# Antibody mutations at the C-terminal end of a YlxR family protein

A glycine ends the chain of this YlxR family protein from Actinomycetes, just beyond a helix rich in asparagine. The starting antibody Fv met this tip, the helix and the neighbouring strands and loops. All structures and outcomes here come from computation, with no affinity measured.

Target: MDPVRTCIGCRSRSPKSSLLRVVSRGSVVVVDDSASMDGRGAWVHPSAECVEKAITRRAFGRALRIAGTADVQNLQNRLNG

Starting Fv: VH: EVQLQQSGPELVQPGASVKISCKTSGYTNINYTFHWVKQSHGKSLEWIGGIIFSTGKTSYKQSFKDKATLTVDKSSSTAYMELNSLTSEDSAVYYCATKELRYWGQGTLVTVSA VL: DILLTQSPAILSVSPGERVSFSCRASQSIKLNLHWFQQRINGSPRLLIEYLPYSVSGIPSRFSGSGSGTDFTLTINSVESEDIADYYCQQTYSKPTTFGSGTKLEIK

Modelled complex:
């Protein structure tokens, strides 16, 4: 059975396999494709809509304990291949 | 442990096409991107493009947009890159890589004969 | 595209010496800079991601520093197994780009 997690963008519960795990590296929000990188993680649908919702709500900073503005550029680049 | 196994070396004539494969094993998650990287003899690495395994969505460096075509076959867990209209400038080692470039294939040497 | 300029092209040092590799970006990439090692006939190996974070399993003698446009990889005390080419990479802007590389030779 595929564990469920809550998307920090849309707040919907979804199978873990349908979500991206993200962690922080300093101020940078990093995609953790293997779900094996160290640190506090959060989960988000791999869609521009959910990522933008999470940005608007400042959810990445809160969930990942980032001081200041979270740098989401790497994550946004990942959404388009 | 994640492993990427690339197809063997290619010796081809100018104008031909070649299709390089990259088979993955050891993954438990389908949400990843295959990246393709070119390394010409004695030179640096150059990103060609990426493809999201689960959706087939691609992005390319502009200089490779008309040269390379990236595809995936989900049933065999294999990514492909096709290079068309080969010239001597395409002779290089080509790598596939995943997981933010943490895992790399062994490289595929493509040699375009003069 | 963001240009990464690595210098020098070749570093030649004795075992045990401290060595530093320079990478400069053509515009600010914040902390989105990574370092790779490539031994002869080998595939690239990620050492440092998103400064200053070492990837698990990388010897502690490797460290990264810098931000914005000027970045440094340092090997605290060079060992013979460190003979390789070293590349920086930025992931701030697509396309991701690599520096021209610095070759490390051990005397």
């Amino acid at each position: 059975m595929d564990p469920v997690r809550t998307c920090i963008g849309c707040r919907s519960r979804s199978p873990k396999s349908s979500l991206l795990r993200v962690v922080s590296r300093g101020s940078v929000v990093v995609v953790d494709d293997s779900a094996s990188m160290d640190g506090r993680g959060a989960w988000v649908h791999p869609s521009a809509e959910c990522v933008e919702k999470a940005i608007t709500r400042r959810a990445f900073g809160r969930a990942l304990r980032i001081a200041g503005t979270a740098d989401v550029q790497n994550l946004q680049n990942r959404l388009n291949g | 442990e994640v492993q990427l196994q690339q197809s063997g070396p290619e010796l081809v004539q100018p104008g031909a096409s070649v299709k390089i494969s990259c088979k993955t094993s050891g993954y438990t998650n389908i949400n990843y991107t295959f990246h393709w990287v070119k390394q010409s003899h004695g030179k640096s690495l150059e990103w060609i493009g990426g493809i999201i395994f689960s959706t087939g969505k691609t992005s390319y460096k502009q200089s490779f947009k008309d040269k390379a075509t990236l595809t995936v076959d989900k049933s065999s867990s294999t990514a492909y890159m096709e290079l068309n209209s080969l010239t001597s400038e395409d002779s290089a080692v080509y790598y596939c890589a995943t997981k933010e470039l943490r895992y790399w294939g062994q490289g595929t040497l493509v040699t375009v004969s003069a | 595209d963001i240009l990464l300029t690595q210098s020098p092209a070749i570093l030649s040092v004795s075992p045990g010496e401290r060595v530093s590799f320079s990478c400069r970006a053509s515009q600010s990439i914040k902390l989105n800079l990574h370092w790779f090692q490539q031994r002869i006939n080998g595939s690239p190996r990620l050492l440092i991601e998103y400064l200053p974070y070492s990837v698990s399993g990388i010897p502690s003698r490797f460290s990264g520093s810098g931000s914005g446009t000027d970045f440094t990889l340092t090997i605290n005390s060079v060992e013979s197994e460190d003979i390789a080419d070293y590349y920086c990479q930025q992931t701030y802007s697509k396309p991701t780009t690599f520096g021209s590389g610095t070759k490390l030779e051990i005397k």

Numbering is sequential along each chain. Antibody residues carry VH or VL, and unprefixed residues are the target's. Each mutant was made from, and compared with, the baseline, meaning the best design up to that point.

## VH Y32D + VH S59L + VL Y53Q

This mutant was predicted to diminish binding sharply. Originally, VH Y32 lay against D33, VH S59 hydrogen-bonded to the G81 backbone, and VL Y53 touched R25 and bonded to the G26 backbone. The mutant could not be placed reliably, so repulsion between the new aspartate and D33 is only one possible cause.

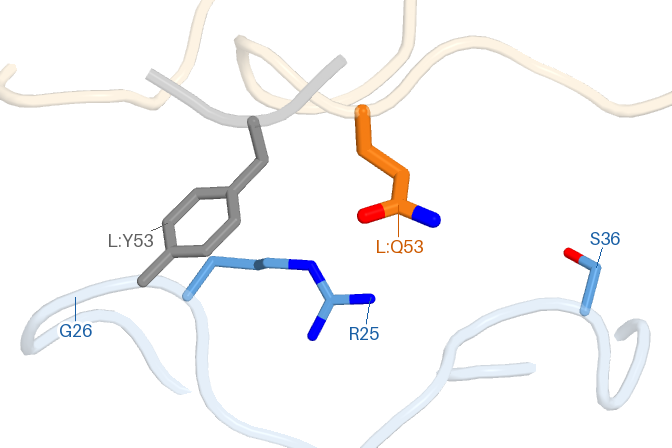
VL Y53Q near R25, G26 and S36, with the old side chain gray, the new one orange and target residues blue. Each close-up shows one of several predicted models, with close polar atoms joined by dashes; the text goes by what most predictions agree on, which may be fewer bonds.

## VH T33W + VH S59H + VL E49D

Predicted binding fell steeply with these mutations. VH T33 had hydrogen-bonded to R78, VH S59 had bonded to G81, and VL E49 in the framework had formed a salt bridge with R25. No dependable complex emerged. Crowding near G81 or the shorter reach of aspartate may have contributed.

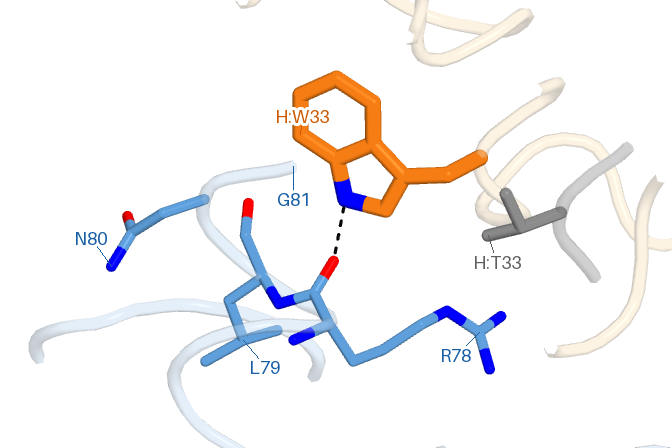
VH T33W with R78, L79, N80 and G81.

## VH N29S

This CDR-H1 mutation left predicted binding about the same, and the baseline stood. Asparagine had grazed S17 and D33, while serine grazed only S17. The modelled VL E49–R25 salt bridge and VL Y53–G26 hydrogen bond disappeared, and VH S59 gained a bond to the N80 backbone.

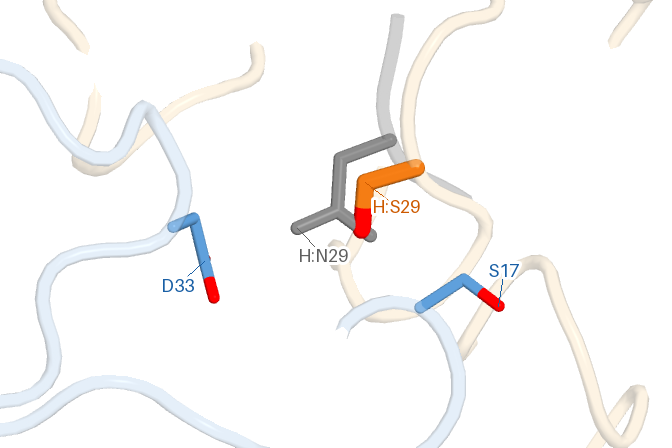
VH N29S with S17 and D33.

## VH N31H + VH Y32Q

Together these CDR-H1 mutations were predicted to boost binding, and they entered the baseline. VH H31 kept the asparagine's hydrogen bonds to the S17 backbone and to R78, gave up the one to L19, and settled against S18, L20 and P46. VH Q32 only brushed D33 and R78. A ring that both bonds and covers nonpolar surface plausibly suited this patch, though neither mutation was tried alone.

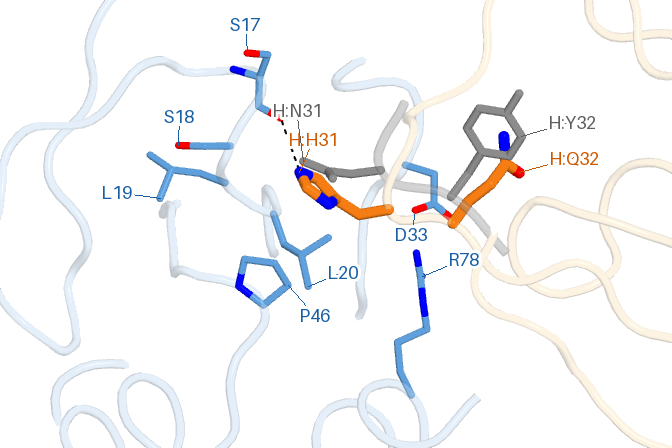
VH N31H + VH Y32Q with S17, S18, L19, L20, D33, P46 and R78.

## VH H31M + VH G50T

The pair was predicted to diminish binding greatly. Methionine touched L20, P46, R78 and L79 but lacked the histidine's bond to S17. In CDR-H2, threonine pressed against G81 where glycine had left room, and the VH S59 bond to G81 vanished. Either lost polar contact or crowding could explain the drop.

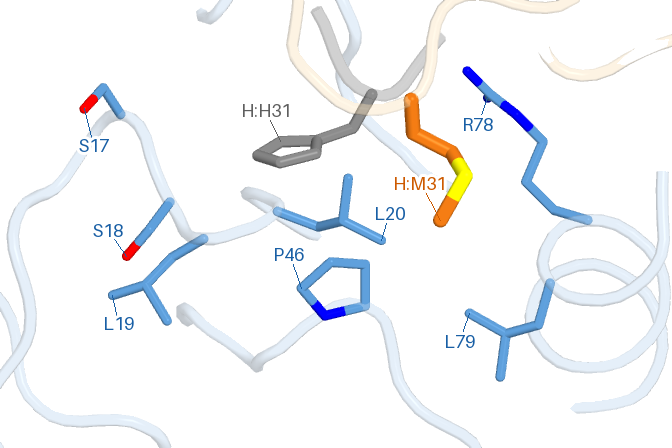
VH H31M with S17, S18, L19, L20, P46, R78 and L79.

## VH G50L + VL Y50A

A large loss of binding was predicted here. VL Y50 in CDR-L2 had covered R25, V28, V30 and N74 and hydrogen-bonded to N74, all beyond an alanine's likely reach. Leucine also added bulk where VH G50 had skimmed G81. Without a trustworthy model of the complex, the effects could not be separated.

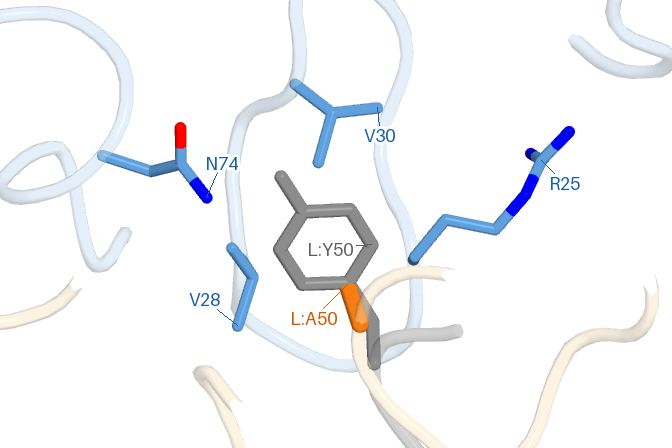
VL Y50A with R25, V28, V30 and N74.

## VH K99S

Serine at this CDR-H3 position was predicted to boost binding and was carried forward. Lysine had rested on D33 and hydrogen-bonded to S34, whereas serine hardly reached D33. The contacts do not explain the gain, although a long, charged side chain may have been costly to confine there.

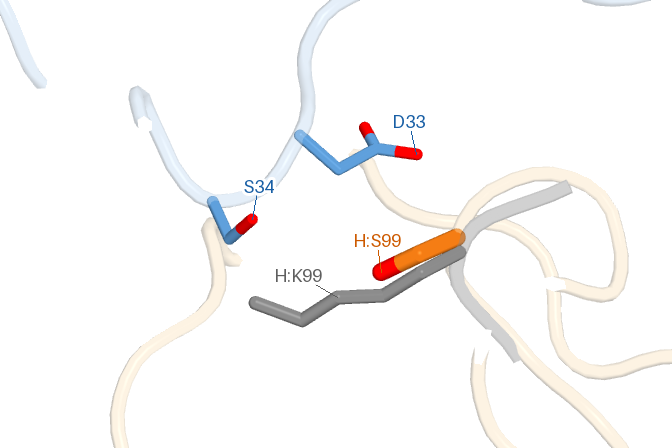
VH K99S with D33 and S34.

## VH R102L

Predicted binding diminished with VH R102L. The CDR-H3 arginine had lain against M37, but leucine found no lasting contact, and the VL E49–R25 salt bridge was also lost. Reach seemed to matter more than hydrophobicity, even beside a methionine.

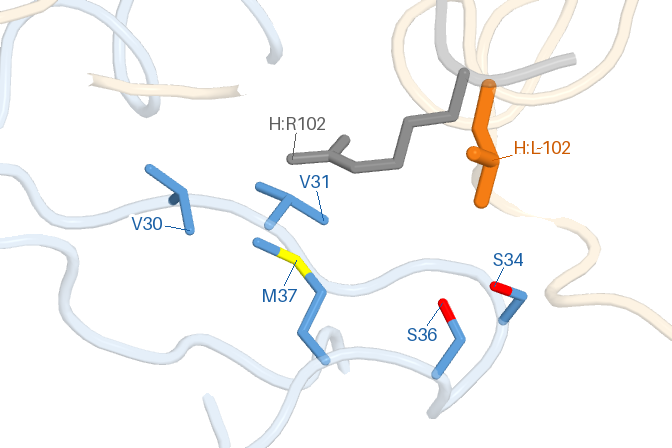
VH R102L with V30, V31, S34, S36 and M37.

## VH I52L

This CDR-H2 swap was predicted to diminish binding. Isoleucine had sat against G81, while leucine only skimmed R78, L79 and G81. The VL Y92 backbone also traded its bond to N77 for one to Q73. Since the side chains are isomers, the position of the branch probably determined the fit.

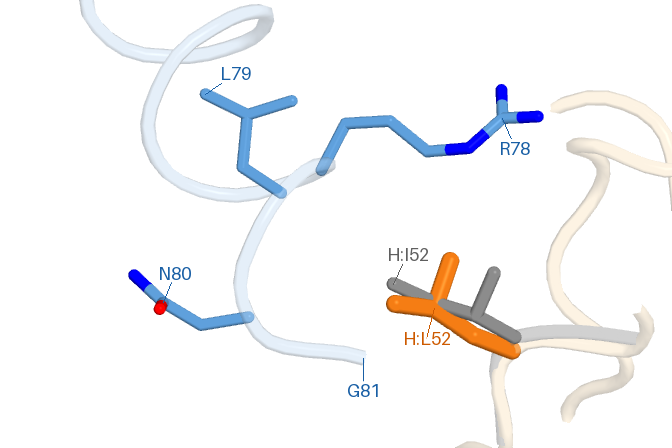
VH I52L with R78, L79, N80 and G81.

## VH H31T

Threonine here was expected to diminish binding. It touched P46 and hydrogen-bonded to R78, but lost the histidine's bond to S17 and its contact with S18 and L20. VH T33 also lost its bond to R78. This single mutation suggested that histidine's reach across the patch was valuable.

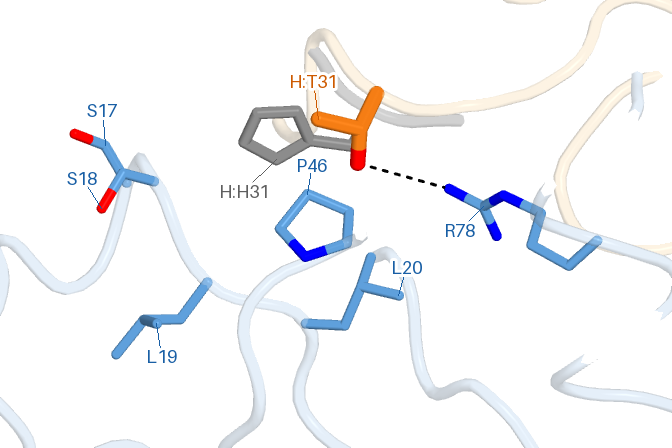
VH H31T with S17, S18, L19, L20, P46 and R78.

## VH R102S + VL Y50M + VL Y53G

This combination was predicted to diminish binding severely. VH S102 did not maintain contact with M37, VL M50 kept none of the tyrosine's contacts, and VL G53 scarcely met R25. The VL E49–R25 salt bridge and VL N32–D71 hydrogen bond went too. Removing both rings probably uncovered the strand surface, though the arginine was lost at the same time.

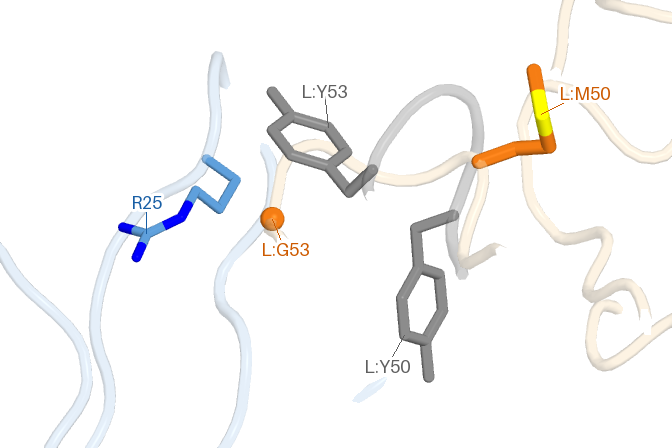
VL Y50M + VL Y53G near R25, with the old binder laid onto the new pose.

## VH T28S + VH I52W + VL E49Y

Binding was predicted to be far weaker for this mutant. VH T28 had only brushed D33 and S34, so tryptophan's bulk beside G81 and the removal of the acid facing R25 were likelier causes. The placement was too uncertain to confirm either.

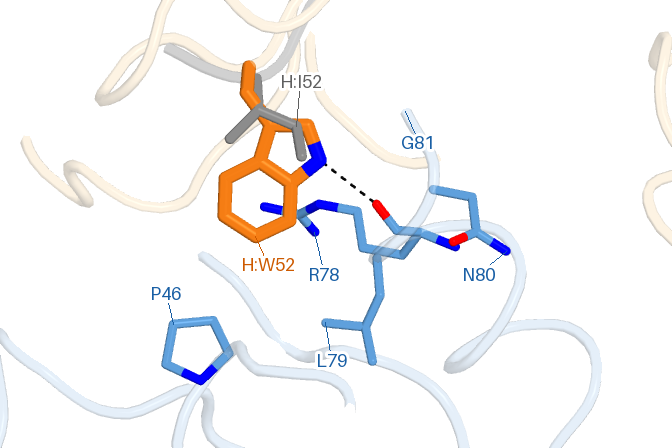
VH I52W with P46, R78, L79, N80 and G81.

## VL K30R + VL N32H + VL Y92F

These mutations were predicted to boost binding and joined the baseline. In CDR-L1, arginine formed a salt bridge with D71, which lysine had hardly reached. Histidine kept the asparagine's bond to D71, lost that to N74, and nestled against V28, D71 and N74. In CDR-L3, VL F92 retained the Q73 contact and backbone bond to N77, adding a backbone bond to Q73. Better pairing with D71 may have helped, but no mutation was isolated.

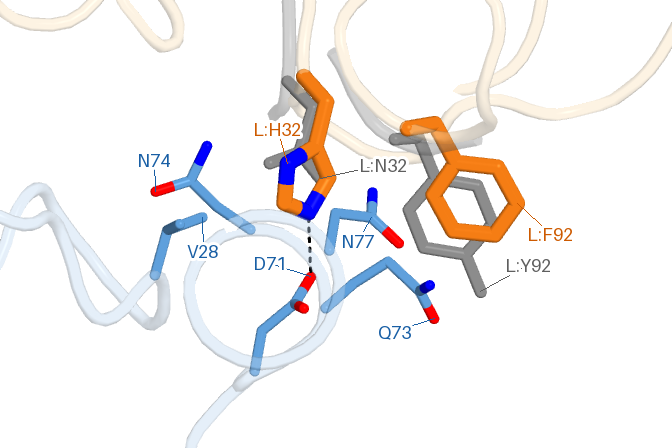
VL N32H + VL Y92F with V28, D71, Q73, N74 and N77.

## VH I30L + VL F92G + VL K94Q

The prediction for this mutant was diminished binding. Glycine lost the ring's contact with Q73 and the backbone bond to N77. Glutamine still touched N77 but dropped the lysine's hydrogen bonds to the N77, N80 and G81 backbone. VH L30 grazed S17 just as isoleucine had, which pointed toward the CDR-L3 mutations.

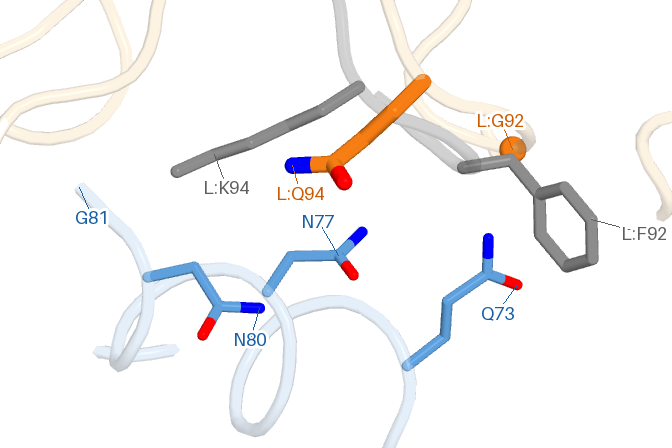
VL F92G + VL K94Q with Q73, N77, N80 and G81.

## VH N29S + VL Y53F + VL K94L

Predicted binding was essentially unchanged, so the baseline stayed. VH S29 bonded to D33 backbone to backbone, and VL F53 still covered R25 and G26 without the hydroxyl's bond. VL L94 exchanged the lysine's hydrogen bonds for contact with G81. Nonpolar contact may have compensated, and neither the hydroxyl nor the charge appeared essential in this combination.

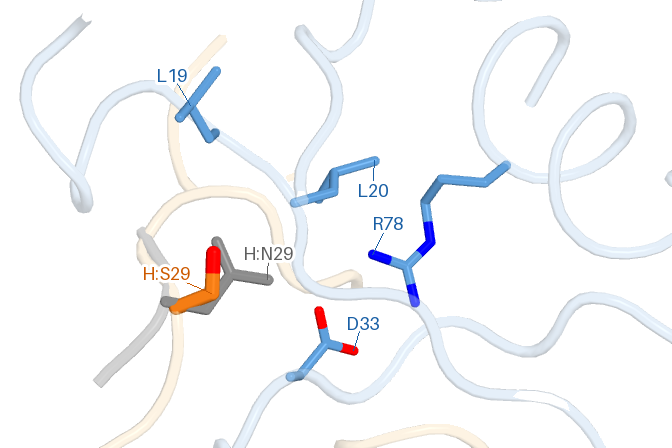
VH N29S with L19, L20, D33 and R78.

## VL K94A

On its own, VL K94A was predicted to diminish binding. Alanine lost the lysine's hold on N77, N80 and G81, and VH K57 shifted its hydrogen bond from N80 to the L79 backbone. Read alongside the leucine mutant, this suggested a need for a side chain that engages the chain end.

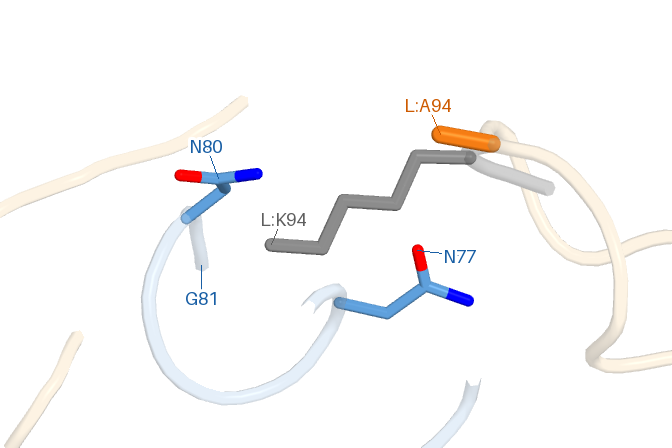
VL K94A with N77, N80 and G81.

## VH N29S

Tried on the updated baseline, this mutation again made no appreciable difference to predicted binding and was not kept. Both asparagine and serine touched and hydrogen-bonded to D33. Serine bonded through its backbone, which may explain the tolerance.

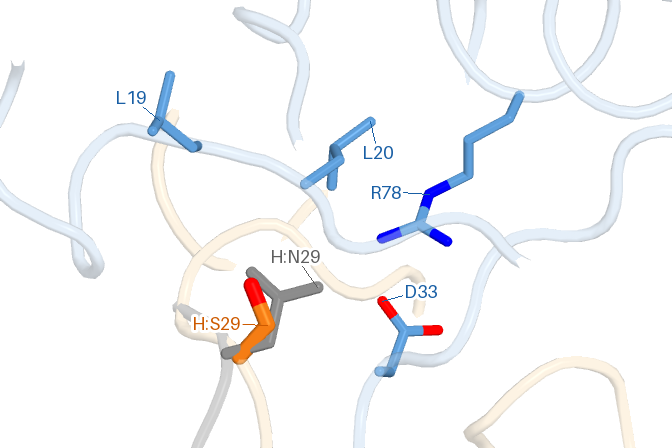
VH N29S with L19, L20, D33 and R78.

## The resulting Fv

The best design carried VH N31H + VH Y32Q + VH K99S + VL K30R + VL N32H + VL Y92F. Its interface was modelled with confidence, and it was predicted to bind far better than the starting Fv.

Final Fv: VH: EVQLQQSGPELVQPGASVKISCKTSGYTNIHQTFHWVKQSHGKSLEWIGGIIFSTGKTSYKQSFKDKATLTVDKSSSTAYMELNSLTSEDSAVYYCATSELRYWGQGTLVTVSA VL: DILLTQSPAILSVSPGERVSFSCRASQSIRLHLHWFQQRINGSPRLLIEYLPYSVSGIPSRFSGSGSGTDFTLTINSVESEDIADYYCQQTFSKPTTFGSGTKLEIK

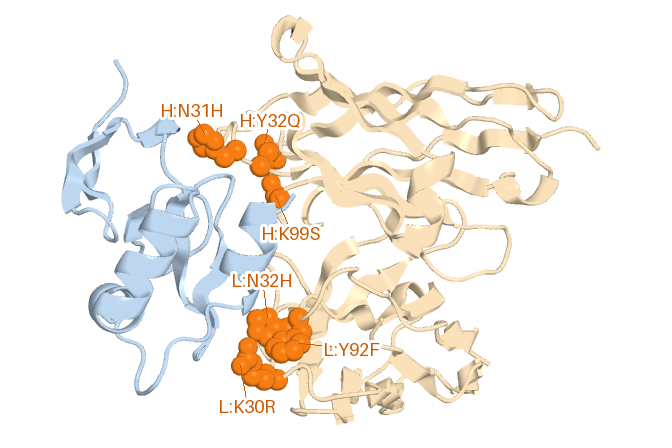
The whole final complex, with the target pale blue, the binder pale orange and side chains that differ from the start as orange spheres.

## What the target wants from a binder

Around G81, the predictions favored a close fit, with isoleucine at VH 52 and a side chain at VL 94 that reaches the terminus, either lysine or possibly leucine. Added bulk at VH 33, VH 50 or VH 59 appeared only in combinations that fared badly. At VH 31 they favored histidine, which bonded to S17 while covering S18, L20 and P46.

The best model paired D71 with VL R30 and VL H32, R25 with VL E49, and R78 with VH E100. Aromatic rings covered the R25, V28 and V30 surface from VL 50 and VL 53, and Q73 from VL 92, although the evidence for these rings came from combined mutations.

The predictions preferred serine to lysine at VH 99 and tolerated serine at VH 29. They argued against shortening VH R102 beside M37, replacing VH H31 with threonine, swapping VH I52 for leucine, or trimming VL K94 to alanine.